The target is a helix-turn-helix domain-containing protein from Bacteroidales: MRKELKVKKSPGDSYTETLLLLMQDMGIDEICRLRGLKPVTVYSHISQLIRERKYNDWSRFISVYEIEAVAKVTAAGGNMENPELKPIFEALGEKINYGKIRLALAVLSLNR

The starting nanobody, numbered sequentially along its chain, is: EVQLVESGGGVVQPGRSLRLSCAASGFTFSDYTDHWVRQAPGKGLEWIGNINDGGSTNYNPSLKSLVTISRDDSTNTLYLQMNSLRAEDTAIYYCARVERRRGGSSRASWFAYWGKGTLVTVSS

Co-folded model of the target and the binder:
Amino acid sequence: MRKELKVKKSPGDSYTETLLLLMQDMGIDEICRLRGLKPVTVYSHISQLIRERKYNDWSRFISVYEIEAVAKVTAAGGNMENPELKPIFEALGEKINYGKIRLALAVLSLNR
Amino acid sequence: EVQLVESGGGVVQPGRSLRLSCAASGFTFSDYTDHWVRQAPGKGLEWIGNINDGGSTNYNPSLKSLVTISRDDSTNTLYLQMNSLRAEDTAIYYCARVERRRGGSSRASWFAYWGKGTLVTVSS
């Protein structure tokens, strides 16, 4: 097998396709249906796009209240990586799903 | 075989205007939206705006007063007009086309194609 096969639309481009669909005013539910993805996966794409400063219209998907709630339980500055989502989820009374917690953490990482 | 090729980049003085072109070839589908995106040195991609197949445009609110997107369907060329350029507008500028491929269902595959980019340097 050749090493190559480096196609531009390889799996590494998955969140780029999410970005362009977002810029065509598609919501999470429509992107999930078109791409065959779960909501948490699309939230993860958006979170990465925000961290890389490729997408900044996060208010479409999460409220300032939800971001503030996540910030309060993460007190240490809000730059949390997603490996510790379960303690955050539990501290919030399980009212904010993991996808939104990822999104909030990504937004909070920009405020530093 | 489909292709997007940007041109018109170069060195330009602050305060000047510049028009970038993106020549599209090999595309046969009519259900698409074209985008302009830029990446400043050491920064992430910044979406500038788009134009759909019907000619409607949307813009990044922070850039809306400085840019205009248009397309000439007779030449399959996408344009980005930029005015009042500043040093922070130094970036690689990309065009992209998102289209639906035939052979799918009503939720068929969407494909994104990117140009190679053209460098704009705003410097005195």
């Amino acid at each position: 097998m050749r090493k190559e096969l480096k196609v531009k639309k390889s799996p590494g481009d998955s969140y780029t396709e999410t970005l362009l669909l977002l810029m065509q005013d598609m919501g999470i539910d429509e992107i999930c249906r078109l791409r065959g993805l779960k909501p948490v996966t699309v939230y993860s794409h958006i979170s990465q796009l925000i961290r890389e400063r490729k997408y900044n219209d996060w208010s479409r998907f999460i409220s300032v209240y939800e971001i503030e709630a996540v910030a309060k339980v993460t007190a240490a500055g809000g730059n949390m990586e997603n490996p510790e989502l379960k303690p955050i989820f539990e501290a919030l009374g399980e009212k904010i799903n993991y996808g939104k917690i990822r999104l909030a953490l990504a937004v909070l990482s920009l405020n530093r | 075989e489909v292709q997007l090729v940007e041109s018109g980049g170069g060195v330009v003085q602050p305060g000047r205007s510049l028009r970038l072109s993106c020549a599209a070839s090999g595309f046969t589908f009519s259900d698409y939206t074209d985008h302009w995106v830029r990446q400043a040195p050491g920064k992430g991609l910044e979406w500038i705006g788009n134009i759909n197949d019907g000619g409607s445009t949307n813009y990044n609110p922070s850039l809306k007063s400085l840019v205009t997107i248009s397309r000439d369907d007779s030449t399959n060329t996408l344009y980005l007009q930029m005015n009042s350029l500043r040093a922070e507008d130094t970036a690689i500028y990309y065009c992209a086309r998102v289209e639906r491929r035939r052979g799918g269902s009503s939720r068929a595959s969407w494909f994104a194609y990117w140009g190679k980019g053209t460098l704009v340097t705003v410097s005195s």

All structures and binding outcomes here are computed, and none is measured.

How does predicted affinity change with W110K? It falls. In the starting design, which is the first template, W110 of CDR3 rests against the target's L21, M26 and L34. With lysine there, the model cannot place the binder confidently, probably because a charged tip suits this greasy patch poorly.

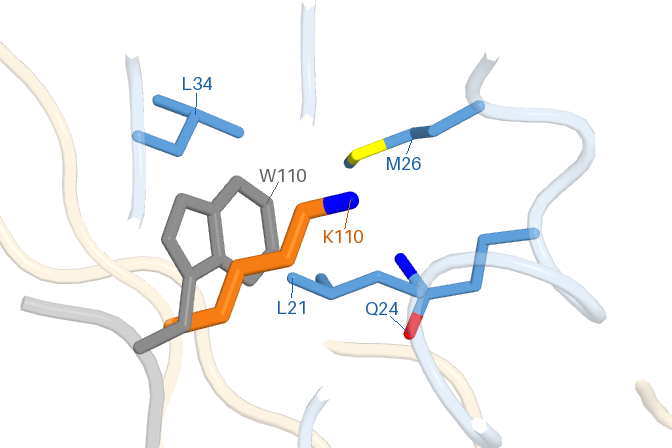
W110K is overlaid on the earlier pose near target L21, M26 and L34, with the old side chain gray, the new one orange and target residues blue. Dashes in these pictures mark polar contacts in a single prediction; the text follows the consensus of the predictions, so the two can differ.

Would H35E be worth keeping for binding? No, predicted binding declines. H35 in CDR1 lies against the target's L20 and Q24, and the glutamate mutant has no reliable pose. Burying a negative charge beside a leucine is a likely cost.

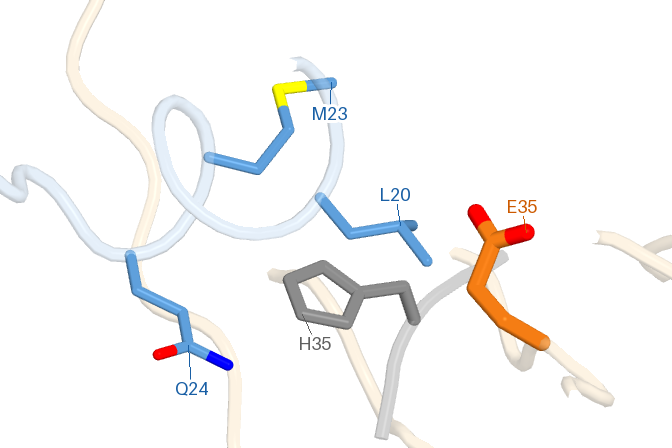
H35E is shown with target L20, M23 and Q24.

Is T33R a gain, a loss or a wash? A predicted loss. The small T33 of CDR1 touches the target's Q24, whereas arginine leaves the binder's placement uncertain. A long, charged side chain may be hard to fit here.

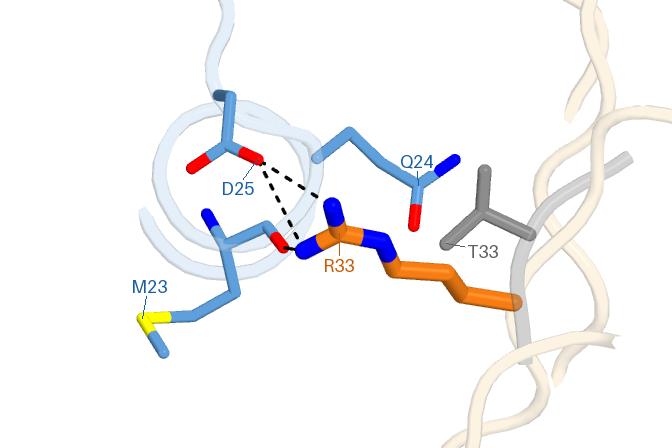
T33R is shown with target M23, Q24 and D25.

Does N58K weaken or strengthen binding? It strengthens predicted binding, and this mutant becomes the template. N58 in CDR2 has no steady partner, but lysine forms a salt bridge with the target's D25 and a hydrogen bond to the backbone of its M23. Length and positive charge both seem useful for reaching this acidic spot. The pose also shifts, and framework L45 gains a backbone hydrogen bond to target K54.

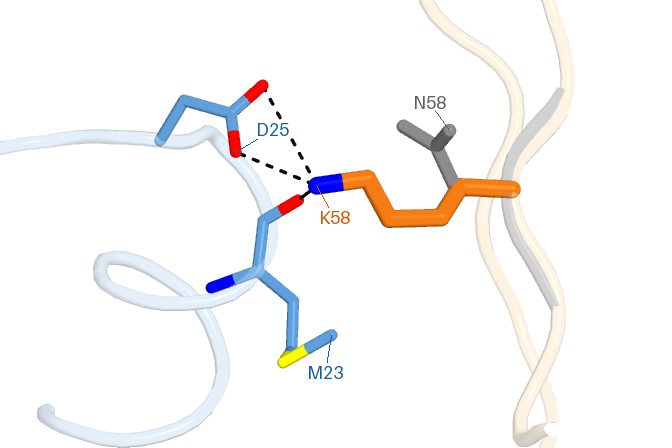
N58K is shown near target M23 and D25, with the old binder laid onto the new pose.

What does T33L do to predicted affinity? It lowers it sharply. Threonine sits against the target's Q24, and with leucine no convincing complex emerges. Since arginine also fares poorly, extra bulk may be the shared problem.

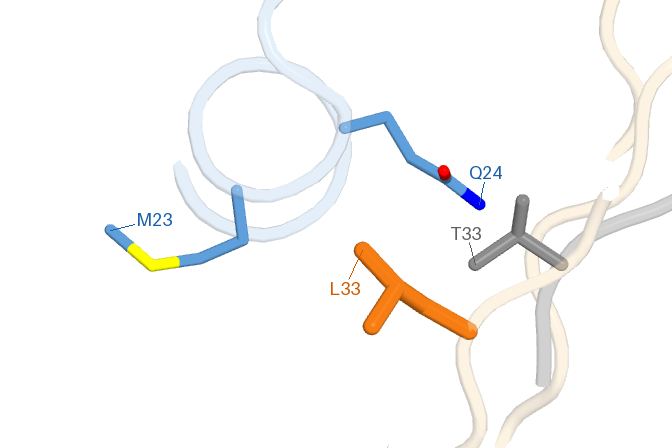
T33L is shown with target M23 and Q24.

If T33Y and H35L were adopted together, would they be worth keeping? No, predicted binding declines steeply. Both template residues touch the target's Q24, and H35 also hydrogen-bonds to it while contacting target L20. The mutant cannot be placed with confidence. Tyrosine adds bulk and leucine removes polarity, but their effects cannot be separated.

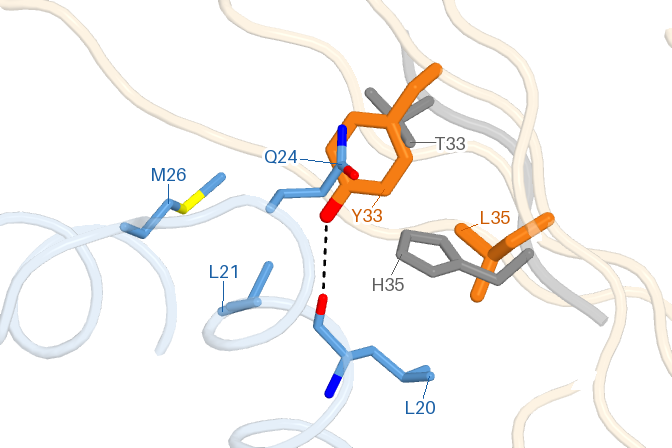
T33Y and H35L are shown with target L20, L21, Q24 and M26.

Gain, loss or wash for H35E with S109F? A large predicted loss, with no dependable pose. The binder gives up the histidine that meets target L20 and Q24, while S109 of CDR3, which only grazes target L34, becomes a bulky aromatic. H35E is unfavorable alone on the earlier template, so phenylalanine need not be to blame.

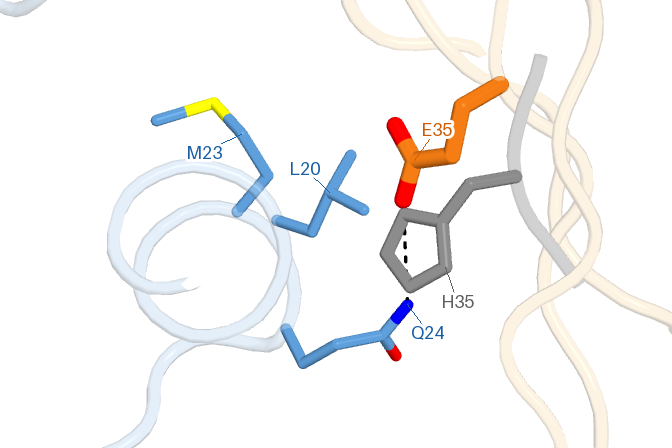
H35E is shown beside target L20, M23 and Q24.

Do K58D and Y113R together weaken or strengthen binding? They greatly weaken it in the model, which settles on no clear pose. In the template, K58 engages the target's M23 and D25, and Y113 of CDR3 leans on target V7. Aspartate would plausibly repel D25, though losing the aromatic ring could also matter.

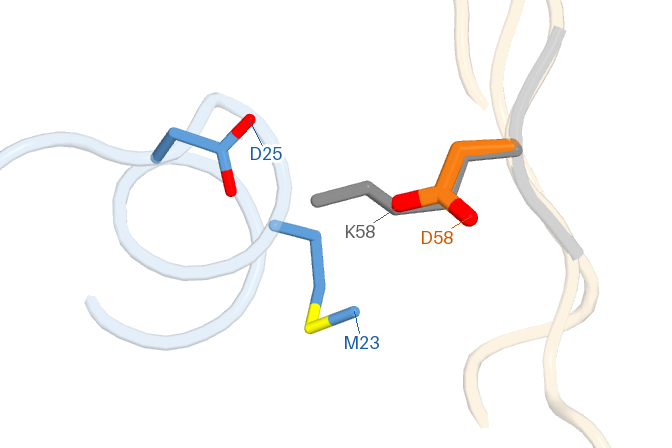
K58D is overlaid on the earlier pose near target M23 and D25.

How does predicted affinity respond to T33E with W110R? It drops a long way. T33 contacts the target's Q24 and W110 covers its M26 and L34, while the mutant's position is too uncertain to read contacts from. Both substitutions put charge where neutral side chains sit, and either could be responsible.

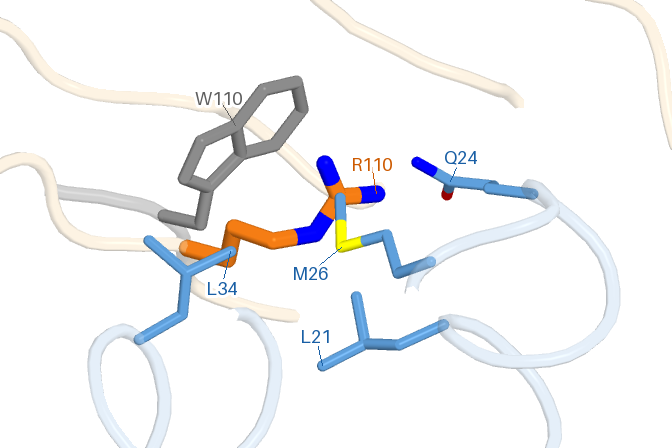
W110R is overlaid on the earlier pose near target L21, Q24, M26 and L34.

Is N50S worth adopting? No, predicted binding declines. N50 in CDR2 hydrogen-bonds to the backbone of the target's M23, and serine makes no lasting contact. It is probably too short to span the gap.

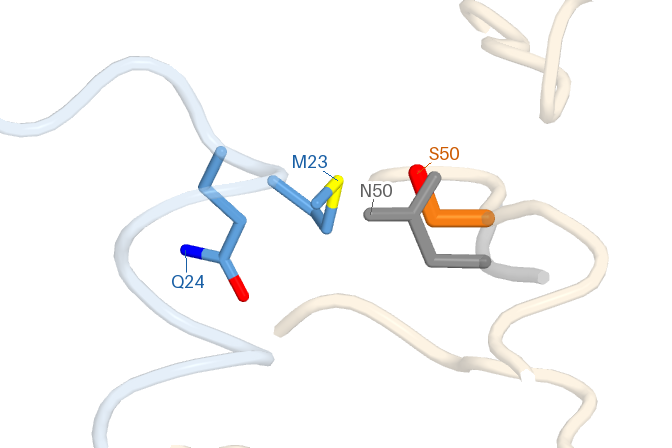
N50S is shown with target M23 and Q24.

Does W110I come out as a gain, a loss or a wash? A predicted gain, and it joins K58 in the template. Tryptophan touches the target's M26 and L34, whereas isoleucine keeps only L34, so the contacts do not explain the improvement. Taken with the lysine and arginine mutants, the result suggests that position 110 needs hydrophobic character more than a large ring.

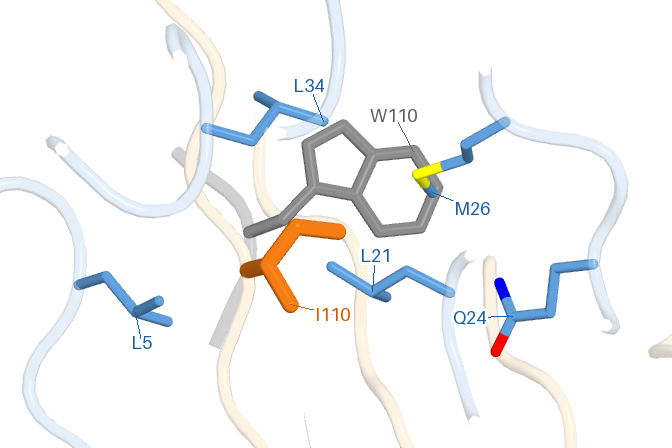
W110I is shown with target L5, L21, Q24, M26 and L34.

Is binding weaker or stronger with K58N? It is predicted to be much weaker. Returning to asparagine removes the salt bridge to the target's D25, leaves only a glancing touch on its M23, and shifts the pose. This single reversal supports the idea that the charge pair helps hold the binder in place.

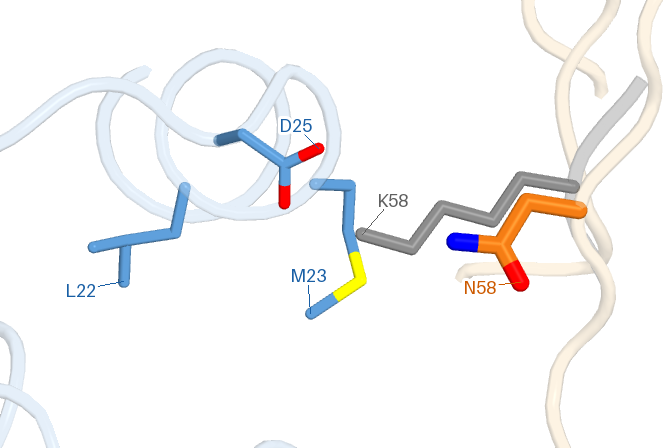
K58N is shown with target L22, M23 and D25.

What happens to predicted affinity with R100S and A112I? It rises, and both CDR3 substitutions enter the template. R100 forms a salt bridge with the target's E30 but also sits near the positive charge of its R33, and serine gives up both the attraction and the repulsion. A112 hardly reaches target E17, whereas the larger isoleucine packs against it. The binder's I110 also gains contact with target R35. Better packing, relief of repulsion or both could account for the rise.

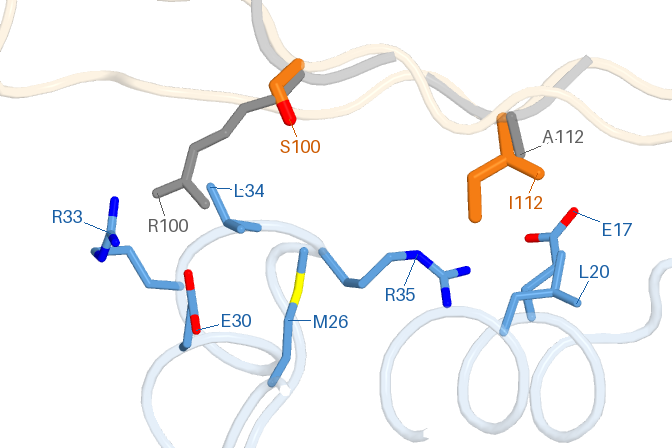
A112I and R100S are shown with target residues including E17, E30, R33 and R35.

Would H35V be worth keeping? No, predicted binding is far poorer. Histidine contacts the target's L20 and hydrogen-bonds to its Q24, and the valine mutant yields no trustworthy pose. A short, branched, nonpolar side chain may be a poor match for this partly polar site.

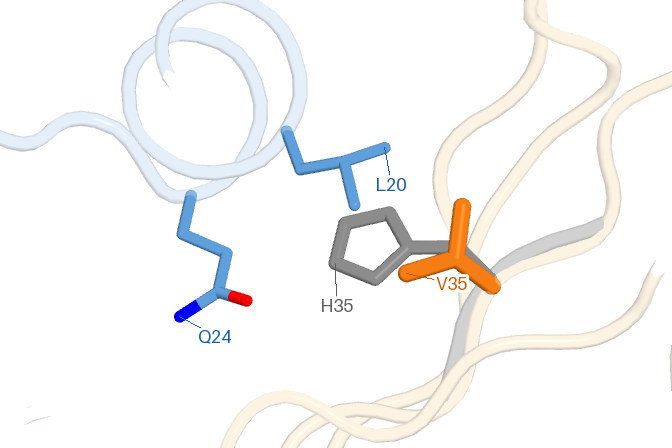
H35V is overlaid on the earlier pose near target L20 and Q24.

Is H35N with R101E a gain, a loss or a wash? A predicted gain, and both are carried forward. N35 keeps the contact with target L20 but loses those with Q24, so that hydrogen bond appears dispensable. Position 101 in CDR3 has no steady target contact before or after. However, the binder's R107 gains packing against target M26, a salt bridge with E30 and a backbone hydrogen bond to R33. The loop may settle differently, though neither substitution can be credited alone.

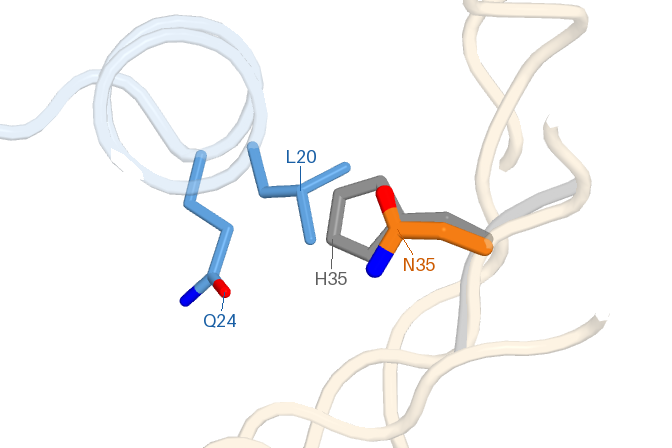
H35N is shown with target L20 and Q24.

Do V98L and S109N weaken or strengthen binding? They weaken predicted binding greatly. Leucine at CDR3 position 98 meets the same target residues as valine, namely L20, L21 and Q24, while position 109 trades a faint touch on target L34 for contact with K3. Nearby, the binder's R107 loses its hold on target R33 and L34, and I110 exchanges target R35 for M26. One or both substitutions seem to disturb how the rest of CDR3 sits.

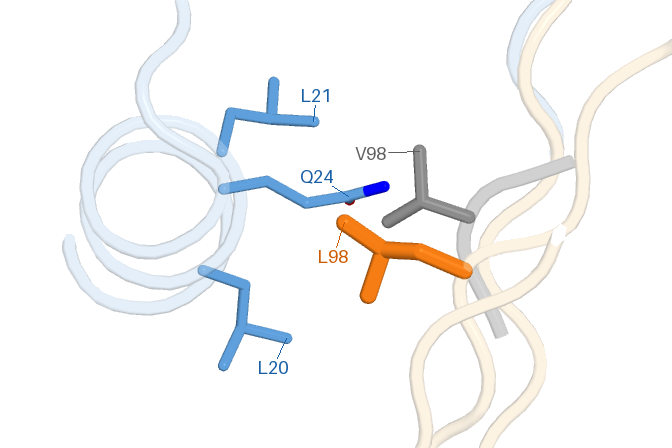
V98L is shown with target L20, L21 and Q24.

How does predicted affinity change with R107L and S109T? It falls steeply. R107 engages the target's M26, E30, R33 and L34, but leucine, which cannot form the salt bridge, lies against target R2 in a shifted pose. Position 109 brushes target E4 instead of L34. The binder's V98 and I110 both lose target L21, and I110 loses R35 too. Removing the arginine is the likelier cause, although it is not tested alone.

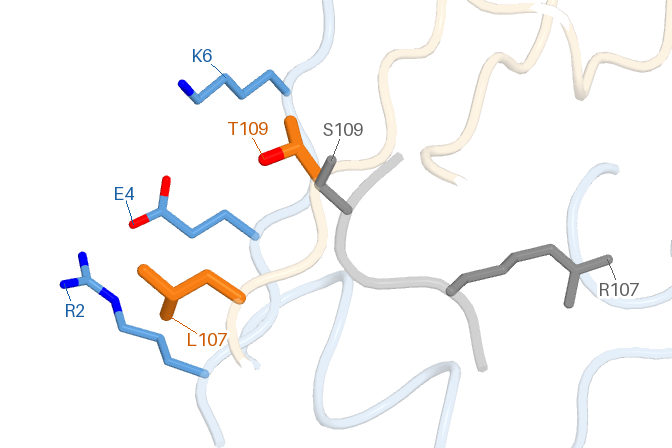
R107L and S109T are shown near target R2, E4 and K6, with the old binder laid onto the new pose.

If K58N and I112E were adopted, would they be worth keeping? No, predicted binding declines severely, and the binder's placement becomes uncertain. The mutant lacks the lysine that holds the target's M23 and D25, and it puts an acid where isoleucine meets target E17. K58N is costly alone on an earlier template, and repulsion from E17 may add to that.

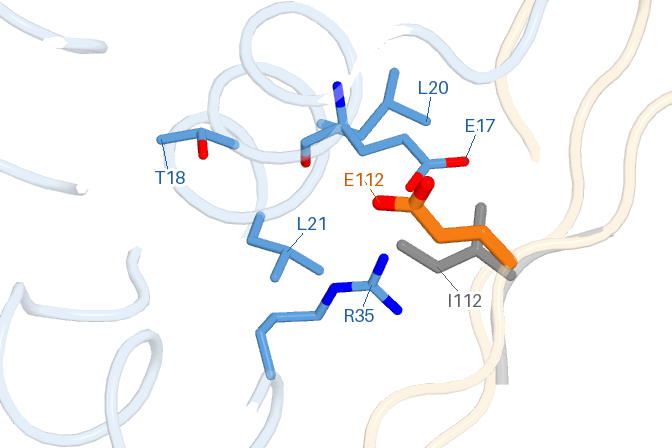
I112E is overlaid on the earlier pose near target E17, T18, L20, L21 and R35.

The best design overall carries H35N, N58K, R100S, R101E, W110I and A112I. It has a confidently modelled interface and is predicted to bind far better than the start: EVQLVESGGGVVQPGRSLRLSCAASGFTFSDYTDNWVRQAPGKGLEWIGNINDGGSTKYNPSLKSLVTISRDDSTNTLYLQMNSLRAEDTAIYYCARVESERGGSSRASIFIYWGKGTLVTVSS

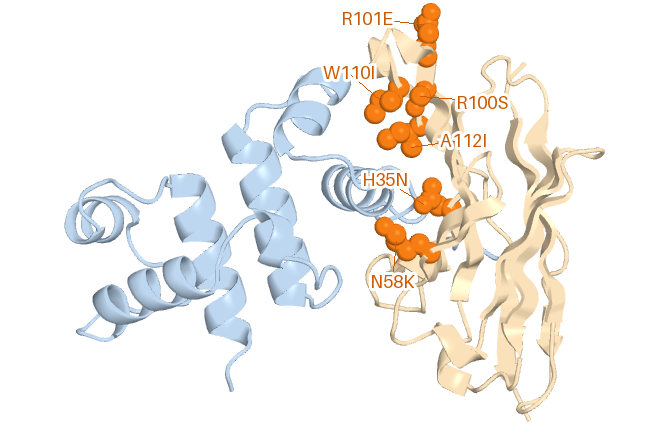
The whole final complex is shown with the target pale blue, the binder pale orange and the side chains that differ from the start as orange spheres.

What, then, does this target want from a binder? The predictions favor hydrophobic packing on its helices, supported by positive charges that reach its acidic residues. The clearest case is lysine at binder position 58, paired with target D25. Arginine at 107 appears to play a similar part at target E30, and asparagine at 50 reaches the backbone of target M23. For packing, the favored design sets V98 on target L20, L21 and Q24, I110 on target L21, L34 and R35, and I112 on target E17. Framework L45, W47, Y94 and W114 extend the interface, though none is varied.

Near target L20 and Q24, the predictions favor modest, neutral, polar side chains, with threonine at 33 and asparagine or histidine at 35. They argue against bulk at 33, glutamate or valine at 35, shortening 50 to serine, losing the lysine at 58 and positive charge at 110. Leucine at 98 or 107 and glutamate at 112 also look unfavorable, but that evidence comes only from paired substitutions.